The target is a DUF2000 domain-containing protein.

Target sequence: MRRNVIVLEKHLHPGEVGNVSAILMGQMVKKEAALFSDDTILDLNGVQHAGIKNSTIILKAGAGQILNLADSVKANPDLISVVFSATGQSLNNQFSDYQAKIKSSSTEVTRPVGIMLSGEDSIIRSITKKFSVLQ

Starting minibinder sequence: SEEEESLLEDVKDIKQLANFILNAIRRGKKFTKKELEELLSWVREKVSDFLRRKREFERKFGRKVSGEILKIEEEVRELLEELKRYVDSA

Predicted structure:
Amino acid sequence: MRRNVIVLEKHLHPGEVGNVSAILMGQMVKKEAALFSDDTILDLNGVQHAGIKNSTIILKAGAGQILNLADSVKANPDLISVVFSATGQSLNNQFSDYQAKIKSSSTEVTRPVGIMLSGEDSIIRSITKKFSVLQ
Amino acid sequence: SEEEESLLEDVKDIKQLANFILNAIRRGKKFTKKELEELLSWVREKVSDFLRRKREFERKFGRKVSGEILKIEEEVRELLEELKRYVDSA
């Protein structure tokens, strides 16, 4: 069984929480399309609903914890991870500049504000057990 | 109180961020002077936000924050001074 976890910097504003989470999930789905059903799911009135297959949990952490996590999982073959950063927030709609800036930066310099992990449930739980649920 | 516990978590988080940066430098990770200035600015922004919230707490409750918070705040100040020394020497 797969588990999805998003860990966000604890003082993000509510709009940022939504925006960063959406960007992280979108990139994760490009890596793992099977997280969502291929089938269209309609209710009795023909309204389409999201075909999400697995749990997605949003946790909070300090910036240093997010940096530690990003560094520790970057080469882990048992999961997939994706980061989004203040650099990405500030260079919104400026993809060429964003790409160039990220490619020339160490992780610390990008100022990560969120990381998403996806993998086997017990592995993801073990890695993320120390973080609190975002309120 | 819930507010005081939040302040404690925040000052611990700032300490952890500062330590992550300093440990990377101590391990020999190379940063330009501009990059070091950006990292120092990031930690200082976190400290500024914490100090604002500390002042709001002290005004609202009419008392100082706990000694544990003050101790960790002093440790953060020392880490900031160390980071600044790396910036100045870059």

All the structures and binding outcomes described here were computed, and none was measured.

The first variant carried A24K, in helix 1 of the binder, where the alanine only grazed target E108. For this variant, the interface was predicted to bind better, and it became the incumbent. The lysine made glancing contact with target D71 and E108. Elsewhere, binder F31 gained contact with E108 and binder R53 with target H11, while binder K29 lost its salt bridge to E108. A positive charge near these carboxylates probably helped even without close pairing.

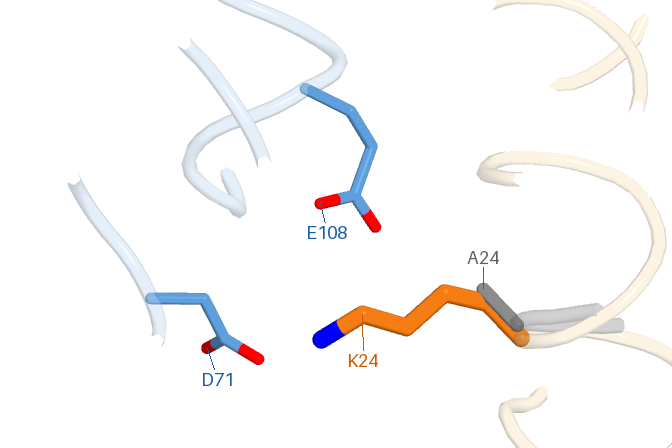
A24K beside target D71 and E108, with the old side chain in gray, the new one in orange and target residues in blue. Dashes in these pictures mark polar contacts in a single prediction; the description keeps to bonds found in a majority of the models.

D13Y replaced a helix 1 aspartate that formed a salt bridge with target K10 and lay against G62. Under this mutation, predicted affinity fell steeply. The tyrosine spread over target E9, K10, H11 and G62, hydrogen bonding to E9 and the A63 backbone. However, binder E9 also lost its bridge to K10, and binder Q16 came away from target G64 and Q65. The ring probably made room for itself at its neighbours' expense.

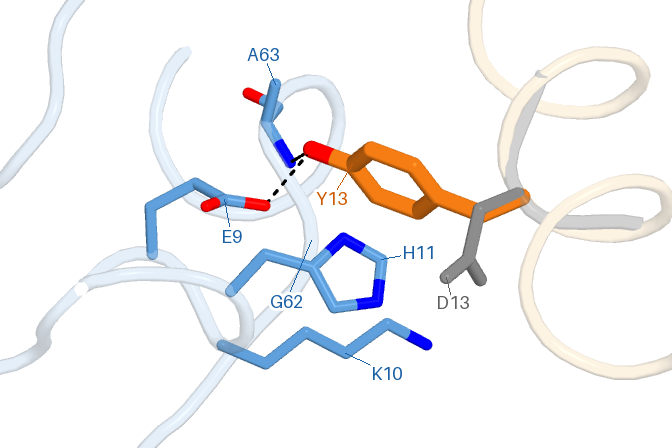
D13Y near target E9, K10, H11, G62 and A63, with the old binder superposed on the new pose.

F31Y added a hydroxyl to a ring in the binder's loop that rested on target E108 and V109. With this change, computed binding went up, and the variant became the incumbent. The tyrosine kept that packing and added a hydrogen bond to E108, the likeliest source of the gain. Contacts also shifted along helix 1, where binder S6 and D10 engaged target K10, and binder D13 traded K10 for the backbone of target A63.

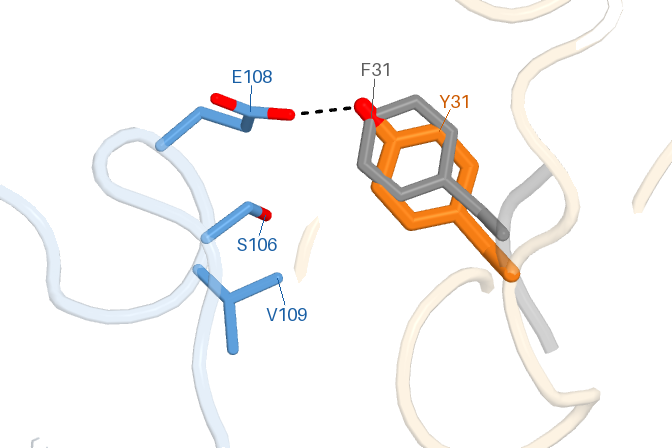
F31Y with target S106, E108 and V109.

In helix 1, Q16F replaced a glutamine lying across target G64, Q65 and N68. Modelled in the complex, the variant seemed no different as a binder and was not kept. The phenylalanine covered the same residues, while nearby polar contacts were reshuffled, apparently with no net benefit.

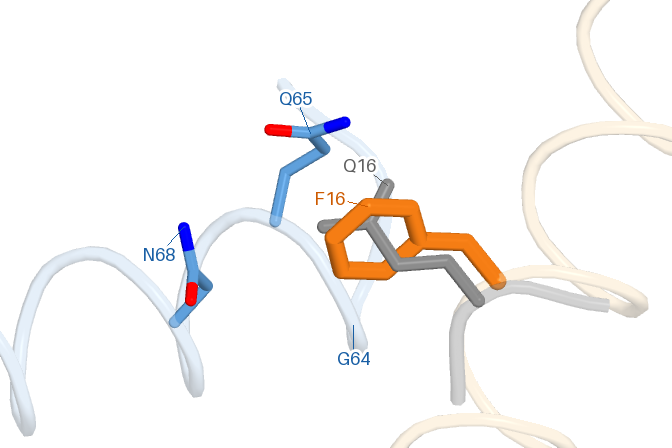
Q16F with target G64, Q65 and N68.

R53S shortened a helix 2 arginine that leaned on target H11 and hydrogen bonded to it. The binder's predicted grip remained about as it was. Serine made no lasting contact with the target, which suggested that the arginine's interaction had been worth little.

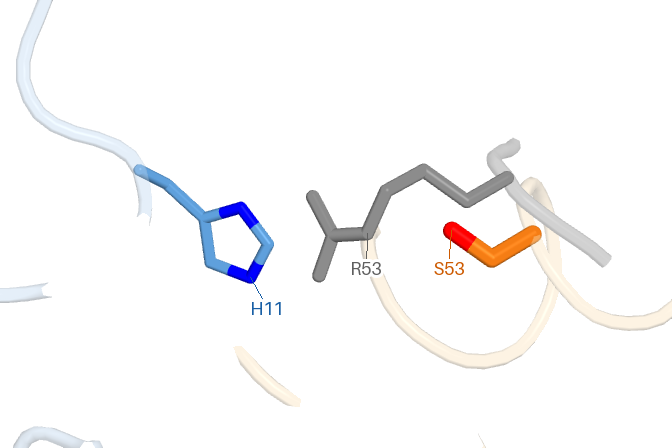
R53S with target H11.

R53Q put glutamine in place of that same arginine against target H11. The resulting interface was predicted to bind much like the incumbent's, so R53 stayed. Glutamine only brushed the histidine, again implying that a close contact here was optional.

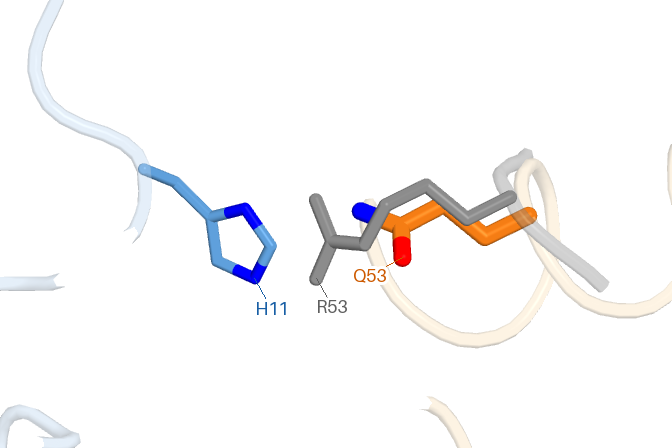
R53Q with target H11.

Y31A removed the loop tyrosine that sat on target E108 and V109 and hydrogen bonded to the glutamate. Under this mutation, computed affinity dropped sharply. Alanine had no stable contact with the target, and closer packing of binder K24 on E108 did not compensate. Taken with F31Y, this suggested that the ring supplied important packing, which the hydroxyl reinforced.

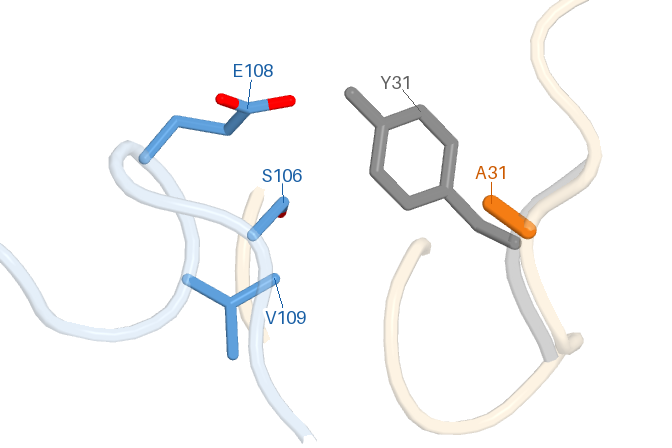
Y31A with target S106, E108 and V109.

Near the start of helix 1, S6D changed a serine that hydrogen bonded to target K10, partly through backbone atoms. With aspartate there, predicted binding stayed put, as did the incumbent. A salt bridge to K10 replaced the hydrogen bonding, probably a roughly even exchange.

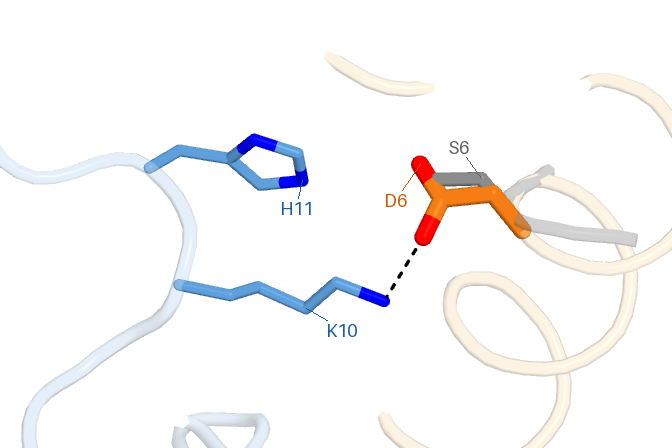
S6D with target K10 and H11.

S6E substituted a longer acid for the same serine at target K10. In the modelled complex, this variant seemed neither stronger nor weaker. The glutamate merely skimmed target H11 and formed no bridge to K10, so the link from position 6 to that lysine appeared dispensable.

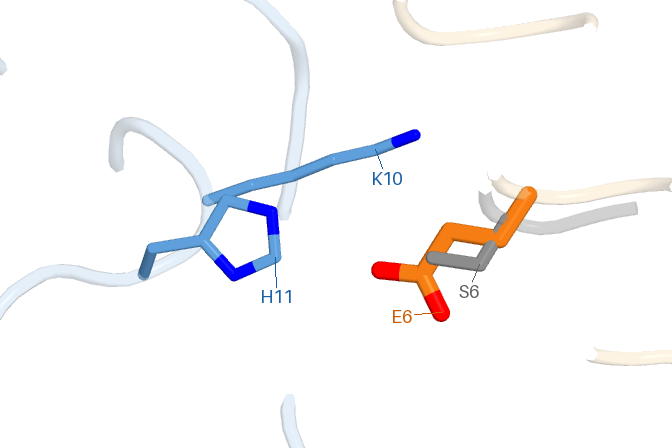
S6E with target K10 and H11.

S41H enlarged a helix 2 serine that only just reached target R111. The computed grip was left essentially unchanged. Histidine found no consistent partner, and binder E38 lost its backbone hydrogen bond with R111, apparently at little cost.

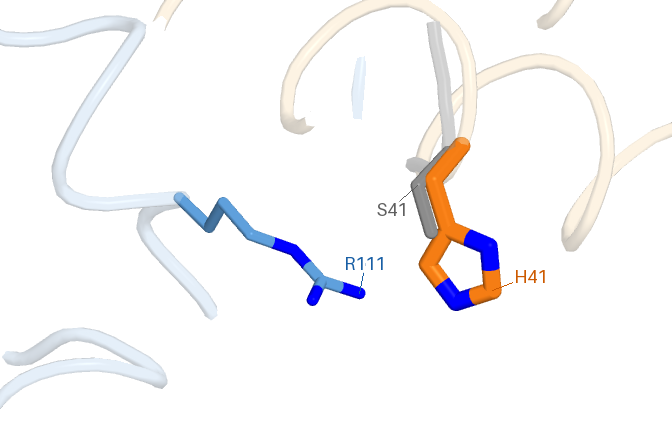
S41H with target R111.

E38L, also in helix 2, replaced the glutamate involved in that backbone hydrogen bond with target R111. For this variant, the interface was predicted to bind no differently, and E38 was retained. The bond survived with leucine, as one would expect of an interaction that did not need the carboxylate.

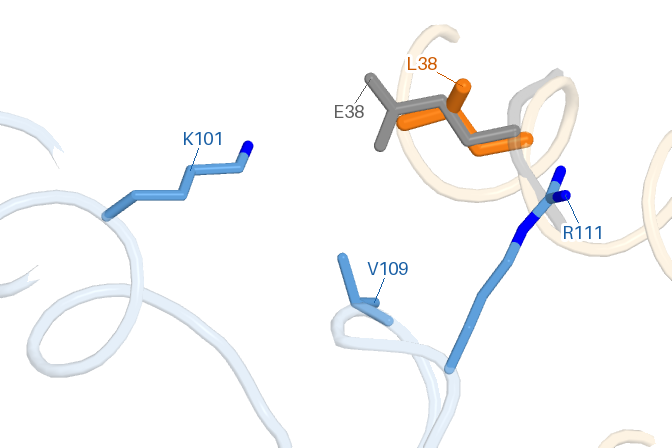
E38L with target K101, V109 and R111.

S41A took the hydroxyl off the serine at the fringe of target R111. Modelled affinity did not move appreciably, and the incumbent stood. Alanine made the same marginal contact. With histidine also tolerated, position 41 seemed to lie outside the working part of the interface.

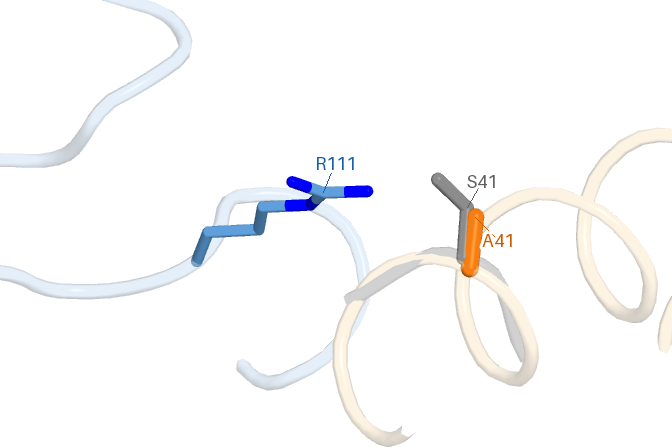
S41A with target R111.

L17R introduced a charge in helix 1, where leucine nestled against target G64. With arginine there, predicted binding went down heavily. The new side chain scarcely met target A63 and G64, while binder D13 lost its packing on G64 and binder Q16 exchanged packing on target Q65 for a backbone hydrogen bond. This close approach to small, uncharged residues probably offered neither room nor a partner for a guanidinium group.

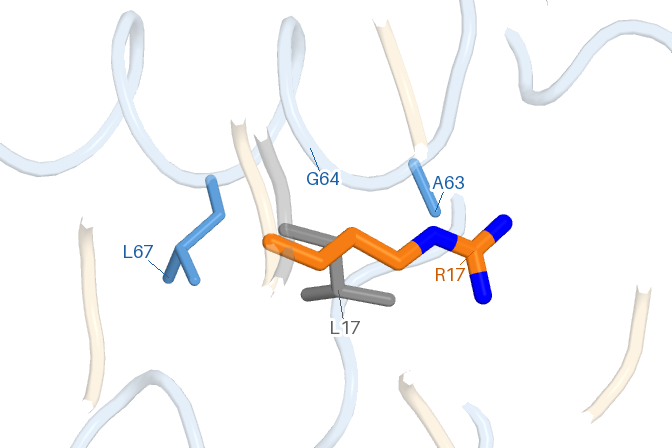
L17R with target A63, G64 and L67.

R53N exchanged the helix 2 arginine on target H11 for asparagine. Modelled with the target, the variant looked about as strong as the incumbent and was not carried forward. Asparagine held no persistent contact, supporting the inference from serine and glutamine that this position contributed little.

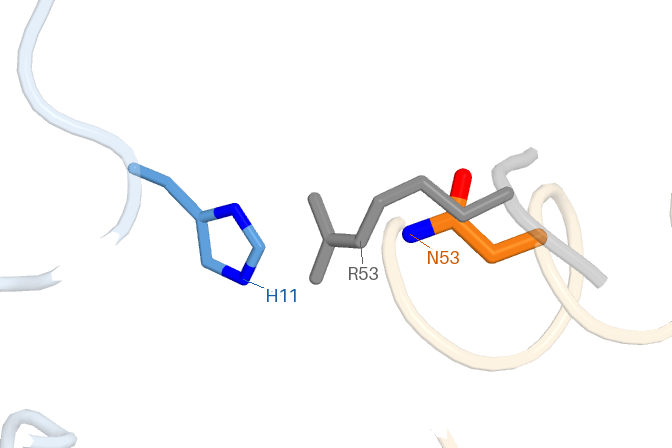
R53N with target H11.

K24W altered the helix 1 lysine that lightly touched target E108. The predicted grip loosened. Despite its size, tryptophan only grazed target D71 and E108. Binder K29 regained its bridge to E108, and binder D13 returned to target K10, giving up hydrogen bonds to the A63 and G64 backbone. As with alanine, the likely shortcoming was the lack of a positive charge beside an acidic patch.

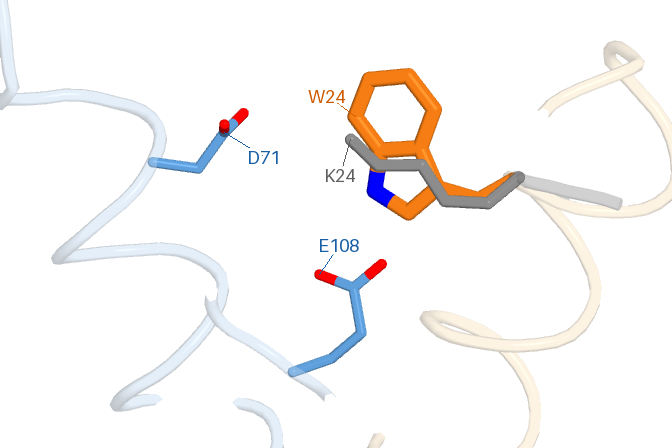
K24W with target D71 and E108.

Q16L put leucine in place of the helix 1 glutamine spanning target G64, Q65 and N68. For this variant, the interface was computed to bind better, making it the new incumbent. Leucine touched the same residues, so the contacts alone did not explain the gain. It may have been cheaper to bury than a polar amide, and a better fit than the bulkier phenylalanine.

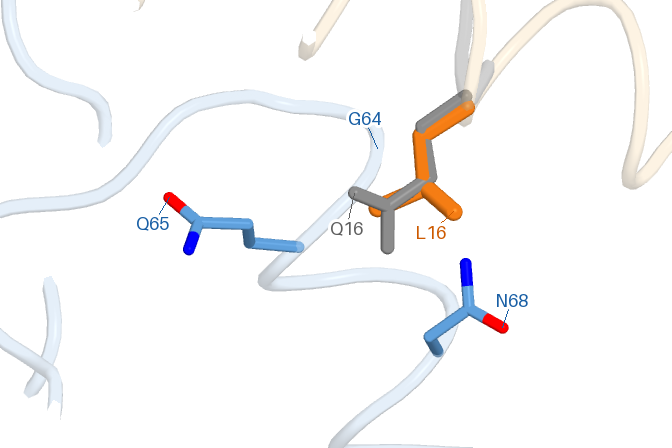
Q16L with target G64, Q65 and N68.

D10W replaced a helix 1 aspartate that formed a salt bridge with target K10 and both contacted and hydrogen bonded to H11. Under this mutation, predicted affinity moved downward. Tryptophan lay against both residues but kept none of the polar bonds, and binder S6 also let go of K10. Added surface apparently could not replace charge pairing and hydrogen bonding on this target loop.

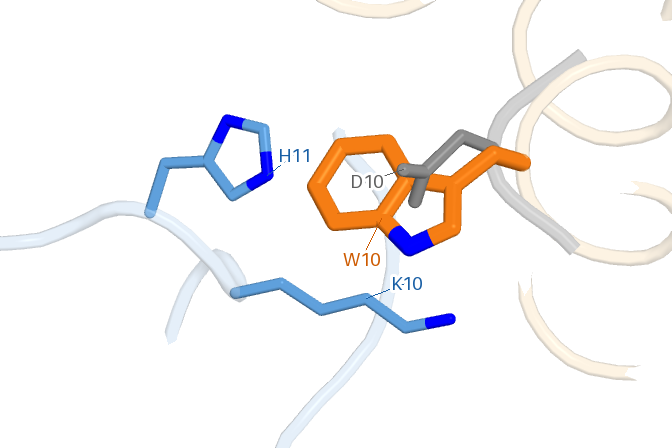
D10W with target K10 and H11.

The best design was A24K+F31Y+Q16L, which had a confidently modelled interface and was predicted to bind far better than the starting sequence.

Final sequence: SEEEESLLEDVKDIKLLANFILNKIRRGKKYTKKELEELLSWVREKVSDFLRRKREFERKFGRKVSGEILKIEEEVRELLEELKRYVDSA

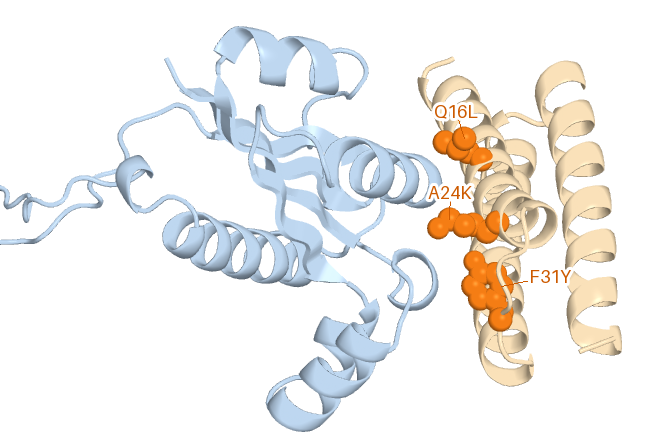
The whole final complex, with the target in pale blue, the binder in pale orange and the side chains introduced by A24K+F31Y+Q16L as orange spheres.

Overall, the predictions favored an aromatic ring at binder position 31, preferably tyrosine, to cover target E108 and V109 and hydrogen bond to the glutamate. They favored leucine at binder positions 16 and 17, by the target helix around G64, and lysine at 24, near target D71 and E108. Aspartate was preferred at binder position 10, facing target K10 and H11, and at 13, where it hydrogen bonded to the target backbone from A63 to Q65.

Binder F20, L39 and W42 supplied further packing across the surface around target L67 and E108, while binder E9, E45 and K46 formed salt bridges with target K10, R111 and E9, respectively. These were never mutated, so their importance rested on the modelled structure alone. Binder positions 6, 38, 41 and 53 tolerated every substitution tried. The predictions disfavored large aromatics at 10, 13 and 24, arginine at 17, and loss of the ring at 31.